Q: What is the target, and where does the binder sit on it?

A: It is a DUF4325 domain-containing protein from Halomonas, possibly just one domain. The binder, a nanobody, is modelled against a strand, the following loop and neighbouring helices. All structures and effects here are computed rather than measured, with each effect drawn from a comparison of predicted interfaces.

Q: The target sequence is: MTKTLKYKGSLANRNTAAQERHQIEELAYKGEQVVLDYSEVSSLSGSYADELFGVFTQRHGAQALKSTLKVKGASQAVAHAIGQAIQQRMKAHAA

The starting nanobody is: QVQLQESGGGLVQAGGSLRLSCAASGSTVSTNNMGWYRQAPGKQRELLASINSVGRINYADSVKDRFTISRDNAKNTVYLQINSLKPEDTAVYYCNSIPDEFGPPGDPYWGQGTQVTVSS

Backbone model:
Amino acid sequence: MTKTLKYKGSLANRNTAAQERHQIEELAYKGEQVVLDYSEVSSLSGSYADELFGVFTQRHGAQALKSTLKVKGASQAVAHAIGQAIQQRMKAHAA
Amino acid sequence: QVQLQESGGGLVQAGGSLRLSCAASGSTVSTNNMGWYRQAPGKQRELLASINSVGRINYADSVKDRFTISRDNAKNTVYLQINSLKPEDTAVYYCNSIPDEFGPPGDPYWGQGTQVTVSS
């Protein structure tokens, strides 16, 4: 089953990102997939991207991230921030 | 594997126009987040324009009244029309593709770039 969550504006608060990550982890435990609709997101801070996507990757691995999450409609800047956060945690994990 | 090939650069006088092309293989431009960047010597690579899988188009403020991004799905190609060129537009122009259809955004794929030189 797939859940779509829609967001708007500037995503910058690390505590909010951690709460979102916990919700996504709970849905993943139930075998659900999550689509994050970022089509109206204007910006995504590095700390938000790290806490949501980076920490998820470090805790559960890249395969779990890919099977659990899809990001829809992100701008190039937002997509790049997400990719950087994932890459940084994969690099740190391997080290 | 995704491969991107830019073309259409060259030498042009100030006030002139060029149409840059980015031909893709190994993926579909309509289902990816496609972007145009440029990098001048000694400067960081700068995002100019993008079009994503849901049709969202964004432009950098510095170029939004002069540059136009478009795509031709039948040719699997993304274009950047660059008008009213100024000497400060001189740079290598890069196309990229960020896969976002089947998960969170992955590592971008980049072309080799095409040189645009604007003479004063």

What holds them together?

A: Numbering runs sequentially along each chain, without an antibody scheme. Binder Asn33, Tyr37 and Asn96 hydrogen-bond to target Gln76, while binder Pro104 and Pro105 lie against mostly nonpolar side chains. Each mutant is compared with the parent sequence, meaning the best nanobody up to that point.

Q: What do M34H, S50L and I98V do together?

A: Their predicted effect is negative. In the parent sequence, Met34 in CDR1 grazes target Gln76, Ser50 in CDR2 rests against it, and Ile98 in CDR3 meets both it and target Ala79. The mutant cannot be placed reliably, and no single replacement can be blamed.

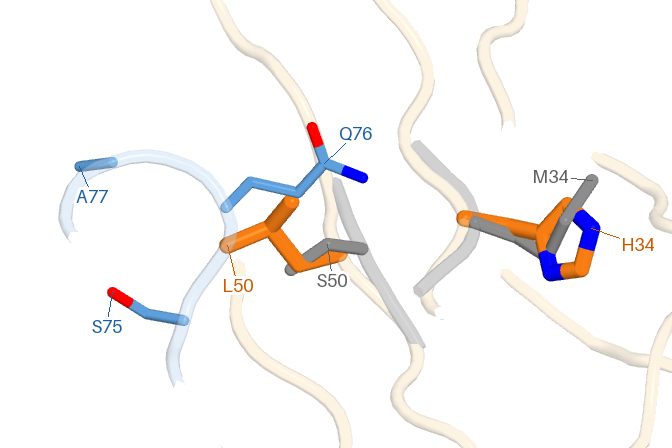
S50L and M34H on the parent's pose near target Ser75, Gln76 and Ala77, with old side chains gray, new ones orange and target residues blue. These views use one predicted model apiece and draw its polar contacts as dashes; only those that persist from model to model count as bonds in the text.

Q: What about N33Q, in CDR1?

A: The predicted effect is negative. Binder Asn33 hydrogen-bonds to target Gln76 and the backbone of target Ala74. Glutamine carries the same amide one carbon farther out and may overshoot those partners, though its position is uncertain.

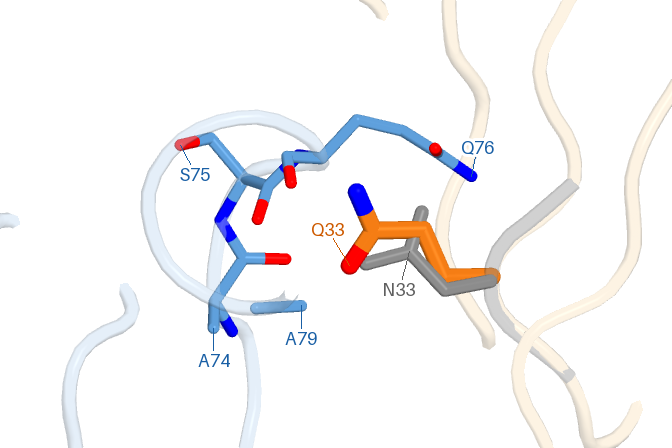
N33Q overlaid on the parent's pose, beside target Ala74, Ser75, Gln76 and Ala79.

Q: And R56G with I98D and F102Y?

A: This mutant has a negative predicted effect. Binder Arg56 in CDR2 hydrogen-bonds to the target backbone at Tyr38, Ser39 and Val41, whereas Phe102 in CDR3 has no lasting partner. Glycine removes the arginine side chain, and aspartate puts a charge where binder Ile98 makes nonpolar contact. Either could hurt, but no dependable pose emerges.

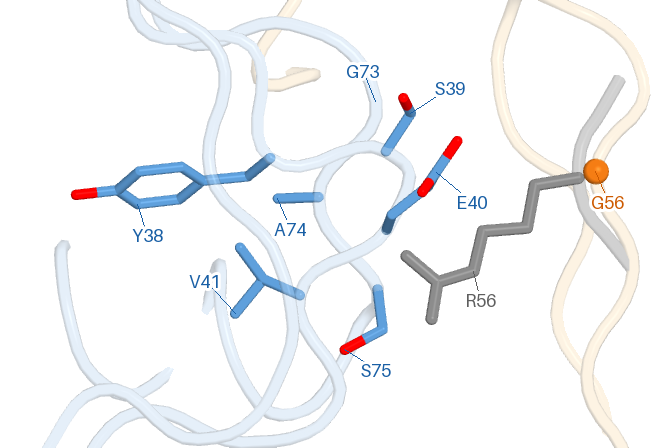
R56G on the parent's pose, with target Tyr38 to Val41 and Gly73 to Ser75.

Q: How does I98T fare alone?

A: Its predicted effect is negative. Threonine branches like isoleucine but is smaller and more polar, so it may cover target Gln76 and Ala79 less well. The new contacts are unresolved.

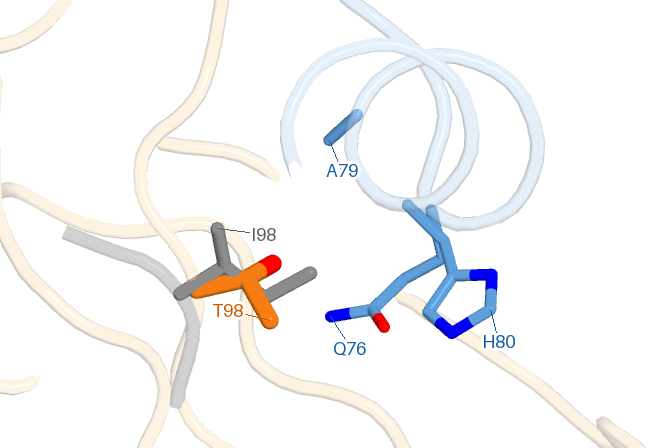
I98T superimposed on the parent's pose, near target Gln76, Ala79 and His80.

Q: Suppose N33Q is combined with G103S and P104G?

A: The effect is predicted to be negative, with no trustworthy pose. In the parent's CDR3, Gly103 skims the target strand, and Pro104 sits against target Leu65, Lys66 and Ile86. Losing the proline ring may cost contact and stiffness, but N33Q is unfavorable alone, so the other replacements cannot be judged.

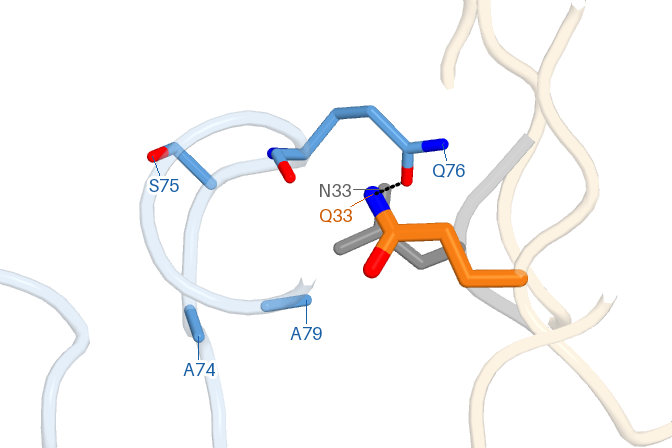
N33Q with target Ala74, Ser75, Gln76 and Ala79.

Q: What does I98H do?

A: It gives a negative predicted effect. A flat, polar ring may fit poorly where the binder's isoleucine meets target Gln76 and Ala79, although the modelled arrangement is too uncertain to show this.

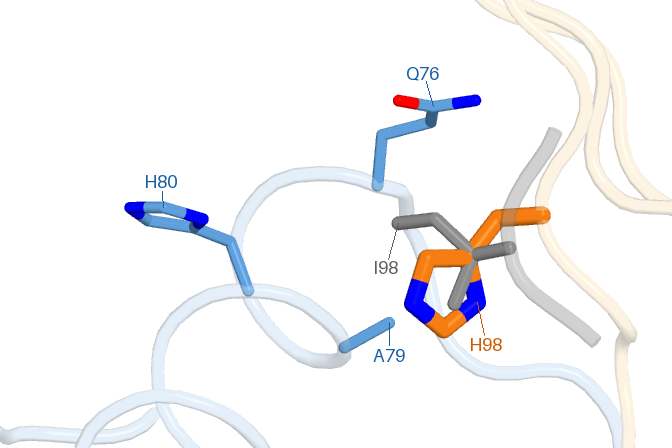
I98H beside target Gln76, Ala79 and His80.

Q: And N33Y?

A: Here the predicted effect is negative. Tyrosine is much larger than asparagine and probably cannot reproduce its close hydrogen bonding to target Ala74 and Gln76. Where this mutant sits is unclear.

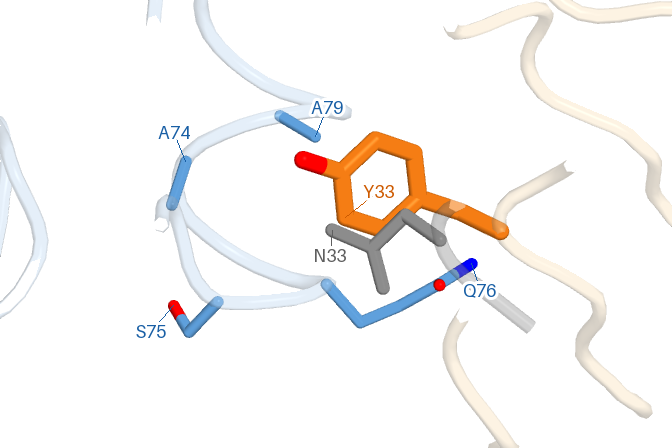
N33Y near target Ala74, Ser75, Gln76 and Ala79.

Q: What happens with F102M?

A: The predicted effect is about neutral, so the parent sequence stays. Binder Phe102 has no consistent target contact at this stage, which may be why another hydrophobic residue makes little difference. The mutant's own placement is unsettled.

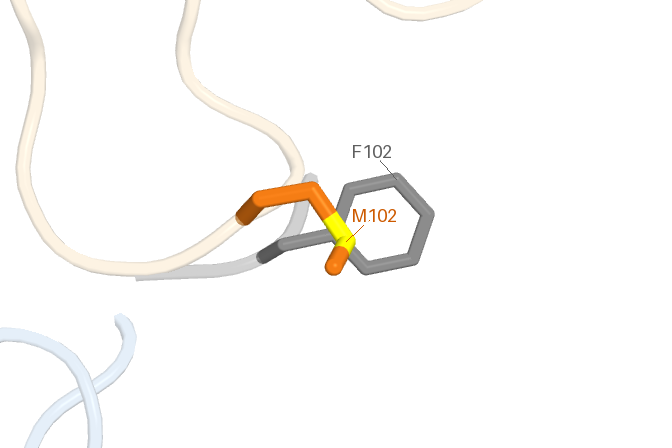
F102M, with no target residue near enough to draw.

Q: How about I98V by itself?

A: That replacement is negative in the prediction. Valine is one carbon smaller than isoleucine and may reach target Gln76 and Ala79 less well, though there is no firm pose to confirm it.

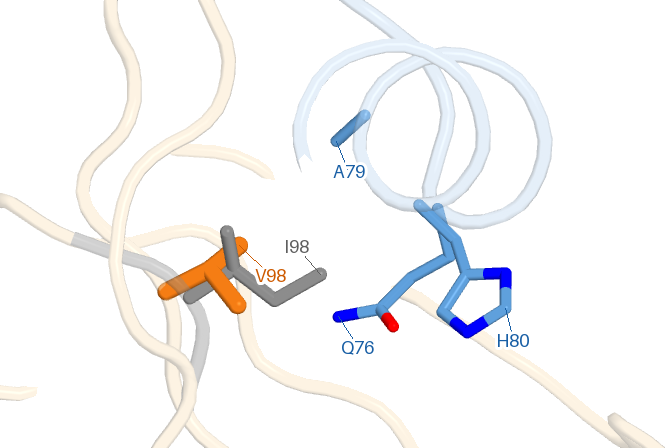
I98V on the parent's pose, with target Gln76, Ala79 and His80.

Q: And I98L?

A: The predicted effect is strongly positive, and this mutant becomes the parent sequence. Leucine only brushes target Gln76 and Ala79, where isoleucine lies against them, so local contact does not explain the gain. Elsewhere, binder Leu47 now meets target Ala77, binder Glu101 meets target Lys70, and binder Pro104 trades target Lys66 for Leu69. Leucine keeps isoleucine's size and hydrophobicity but branches farther from the backbone, which may let CDR3 settle differently. Valine, threonine, aspartate and histidine all lack that combination.

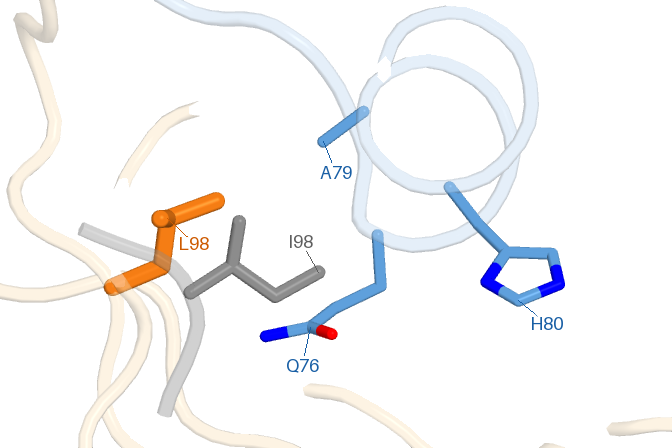
I98L next to target Gln76, Ala79 and His80.

Q: What about I57A, in CDR2?

A: It has a strongly negative predicted effect. Binder Ile57 has no persistent contact with the target, and the mutant has no reliable placement, so contacts offer no explanation. The larger side chain may support the nanobody's own structure.

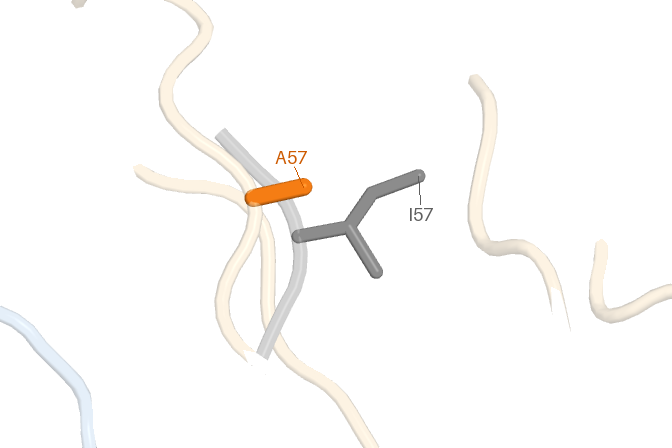
I57A, with no target residue within drawing range.

Q: What comes of F102Y, G103R and D107E, all in CDR3?

A: Together they have a positive predicted effect, and all three enter the parent sequence. With I98L in place, binder Phe102 already pairs backbone to backbone with target Val71 and touches target Val71 and Ala79; tyrosine preserves this. Where glycine offers only a glancing touch, binder Arg103 hydrogen-bonds to target Gln33 and the Lys66 backbone. It also lies along target Lys66 and Lys70, despite the latter's nearby positive charge. Binder Glu107 loses the salt bridge that aspartate makes to target Lys66.

Elsewhere, binder Glu101 gains a salt bridge to target Lys70, and binder Leu98 closes onto target Gln76 and Ala79. Binder Asn33, Arg56 and Pro104 lose their links to target Ala74, Ser39 and Leu69, respectively. The gains appear to outweigh the losses, but no one replacement can take the credit.

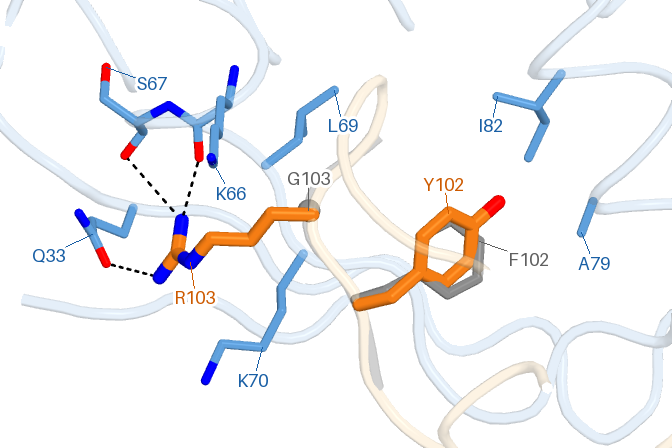
F102Y and G103R among target Gln33, Lys66, Leu69, Lys70 and Ala79.

Q: What does P104L do?

A: The predicted effect is negative. In the current parent, Pro104 nestles against target Phe53, Val71 and Ile82. Leucine keeps these, adds target Leu65, Leu69 and Ile86, and forms a backbone hydrogen bond with Leu69. However, binder Leu98 loses its packing against target Gln76 and Ala79, and binder Tyr102 also lets go of Ala79. Extra bulk or lost rigidity may unseat the rest of the loop.

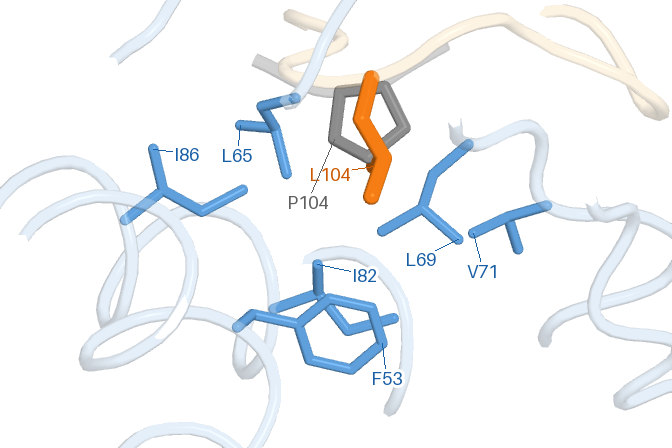
P104L amid target Phe53, Leu65, Leu69, Val71, Ile82 and Ile86.

Q: And P105L?

A: Its predicted effect is positive, so it joins the parent sequence. Binder Pro105 touches target Ala62 and Ile86, whereas leucine reaches target Ala62, Leu65, Lys66 and Met90. A longer hydrophobic side chain plausibly suits this largely nonpolar helical surface. The gain comes even though binder Tyr102 loses contact with target Ala79 and binder Arg103 loses its hydrogen bond to target Gln33.

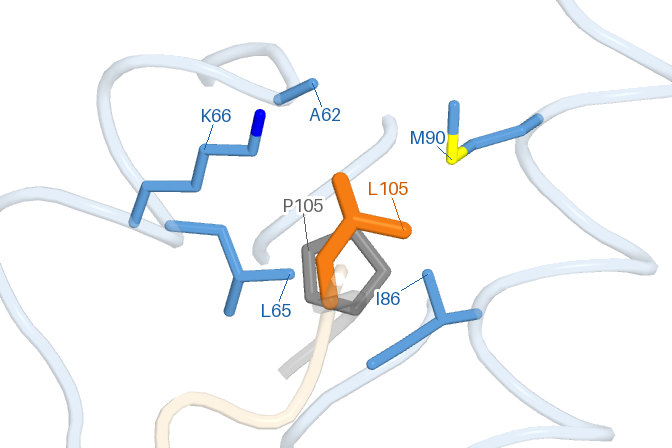
P105L with target Ala62, Leu65, Lys66, Ile86 and Met90.

Q: How does P104A compare?

A: The prediction shows a large negative effect. Alanine retains target Phe53 but loses proline's contacts with target Val71 and Ile82. Since both a smaller and a larger residue do worse, proline's particular shape or stiffness probably matters.

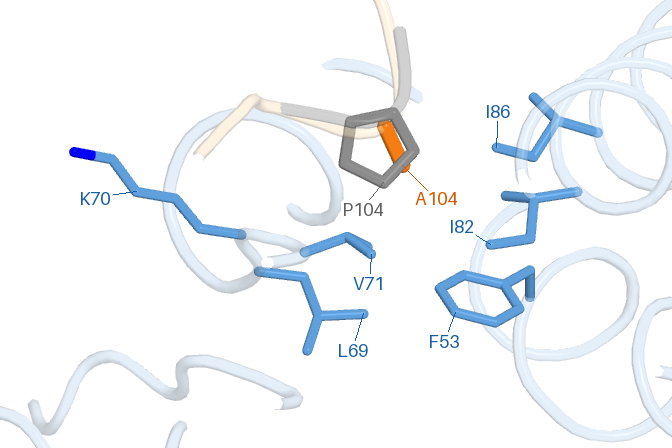
P104A near target Phe53, Val71 and Ile82.

Q: What about N33H?

A: The predicted effect is strongly negative. Asparagine and histidine both hydrogen-bond through their backbone to target Gln76, so the contacts do not account for it. Like glutamine and tyrosine, histidine may simply be the wrong shape for this spot.

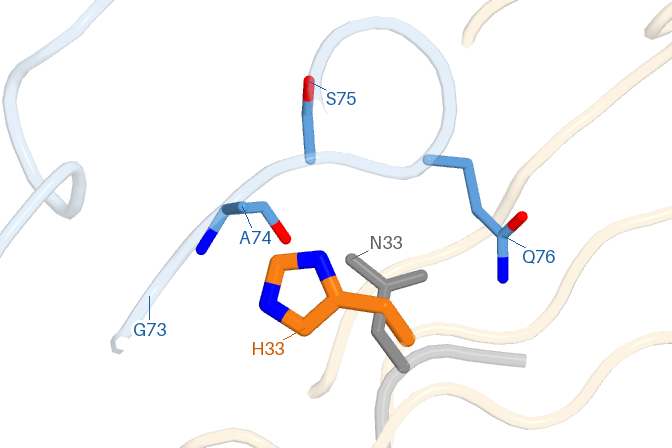
N33H beside target Gly73, Ala74, Ser75 and Gln76.

Q: And G35I, in CDR1?

A: This mutant's predicted effect is sharply negative. Isoleucine presses on target Gln76, which glycine hardly reaches, and binder Tyr102 regains target Ala79. But the binder's Asn33 backbone loses its hydrogen bond to Gln76, binder Tyr37 loses its bond to the Gln76 backbone, and binder Leu47 leaves target Ala77. The added bulk seems to take space that the glutamine needs.

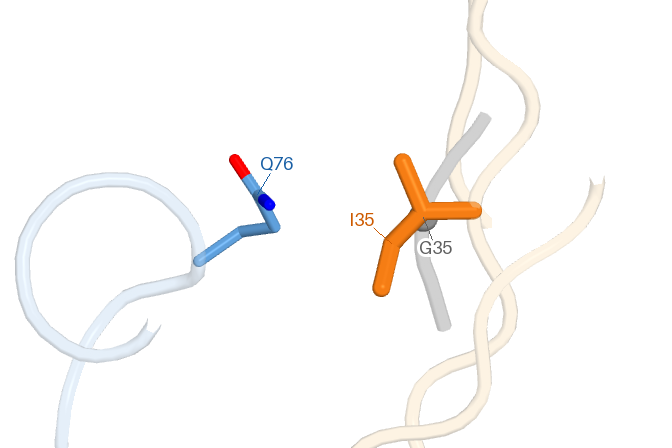
G35I with target Gln76.

Q: What happens with N33S, L98I and E101L?

A: Their combined predicted effect is strongly negative. Binder Ser33 keeps the backbone bond to target Gln76, and binder Ile98 still meets target Gln76 and Ala79. Binder Leu101 lies against target Val35, Lys70 and Lys72 as glutamate does, but cannot form the salt bridge to Lys70. That loss and the reversal of I98L are both plausible causes, and serine may contribute too.

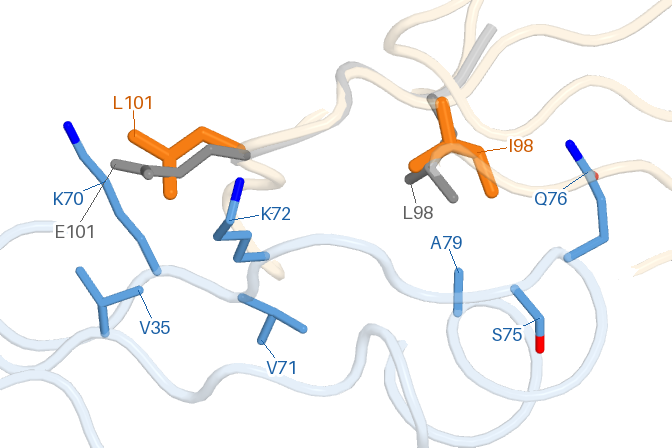
E101L and L98I with target Val35, Lys70, Lys72, Gln76 and Ala79.

Q: Which design comes out best overall?

A: The one carrying I98L, F102Y, G103R, P105L and D107E. Its interface is modelled with confidence, and the predicted effect relative to the start is strongly positive.

Its sequence is: QVQLQESGGGLVQAGGSLRLSCAASGSTVSTNNMGWYRQAPGKQRELLASINSVGRINYADSVKDRFTISRDNAKNTVYLQINSLKPEDTAVYYCNSLPDEYRPLGEPYWGQGTQVTVSS

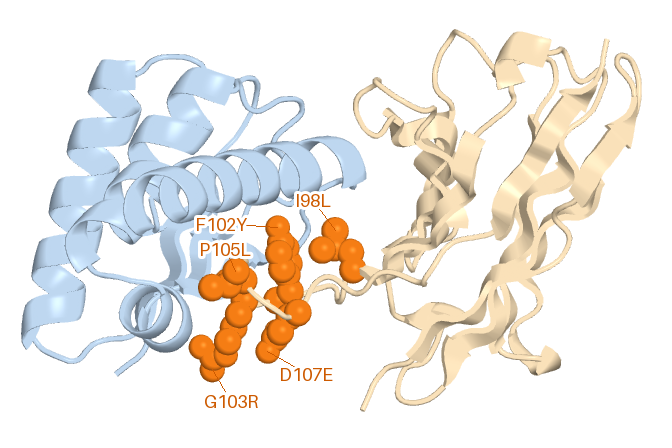
The whole final complex, with the target pale blue, the binder pale orange and side chains that differ from the start as orange spheres.

Q: So what does this target want from a binder?

A: The predictions favor an uncrowded cradle for target Gln76, with hydrogen bonds from binder Asn33, Tyr37 and Asn96, contact from binder Leu47, Ser50 and Leu98, and room left by binder Gly35. Leucine is preferred at position 98, even over its isomer.

They also favor a CDR3 that follows the target strand, with binder Asp100 and Tyr102 pairing backbones with target Gly73 and Val71. An acidic binder Glu101 complements target Lys70, and the long binder Arg103 lies along target Lys66 and Lys70. Compact binder Pro104 suits target Phe53, Val71 and Ile82, while hydrophobic binder Leu105 reaches target Leu65 and Met90.

The predictions argue against replacing binder Asn33 or Pro104, adding bulk at binder Gly35, or trimming binder Ile57 despite its lack of steady contact. They also disfavor extra contacts that come at the cost of the fit around target Gln76.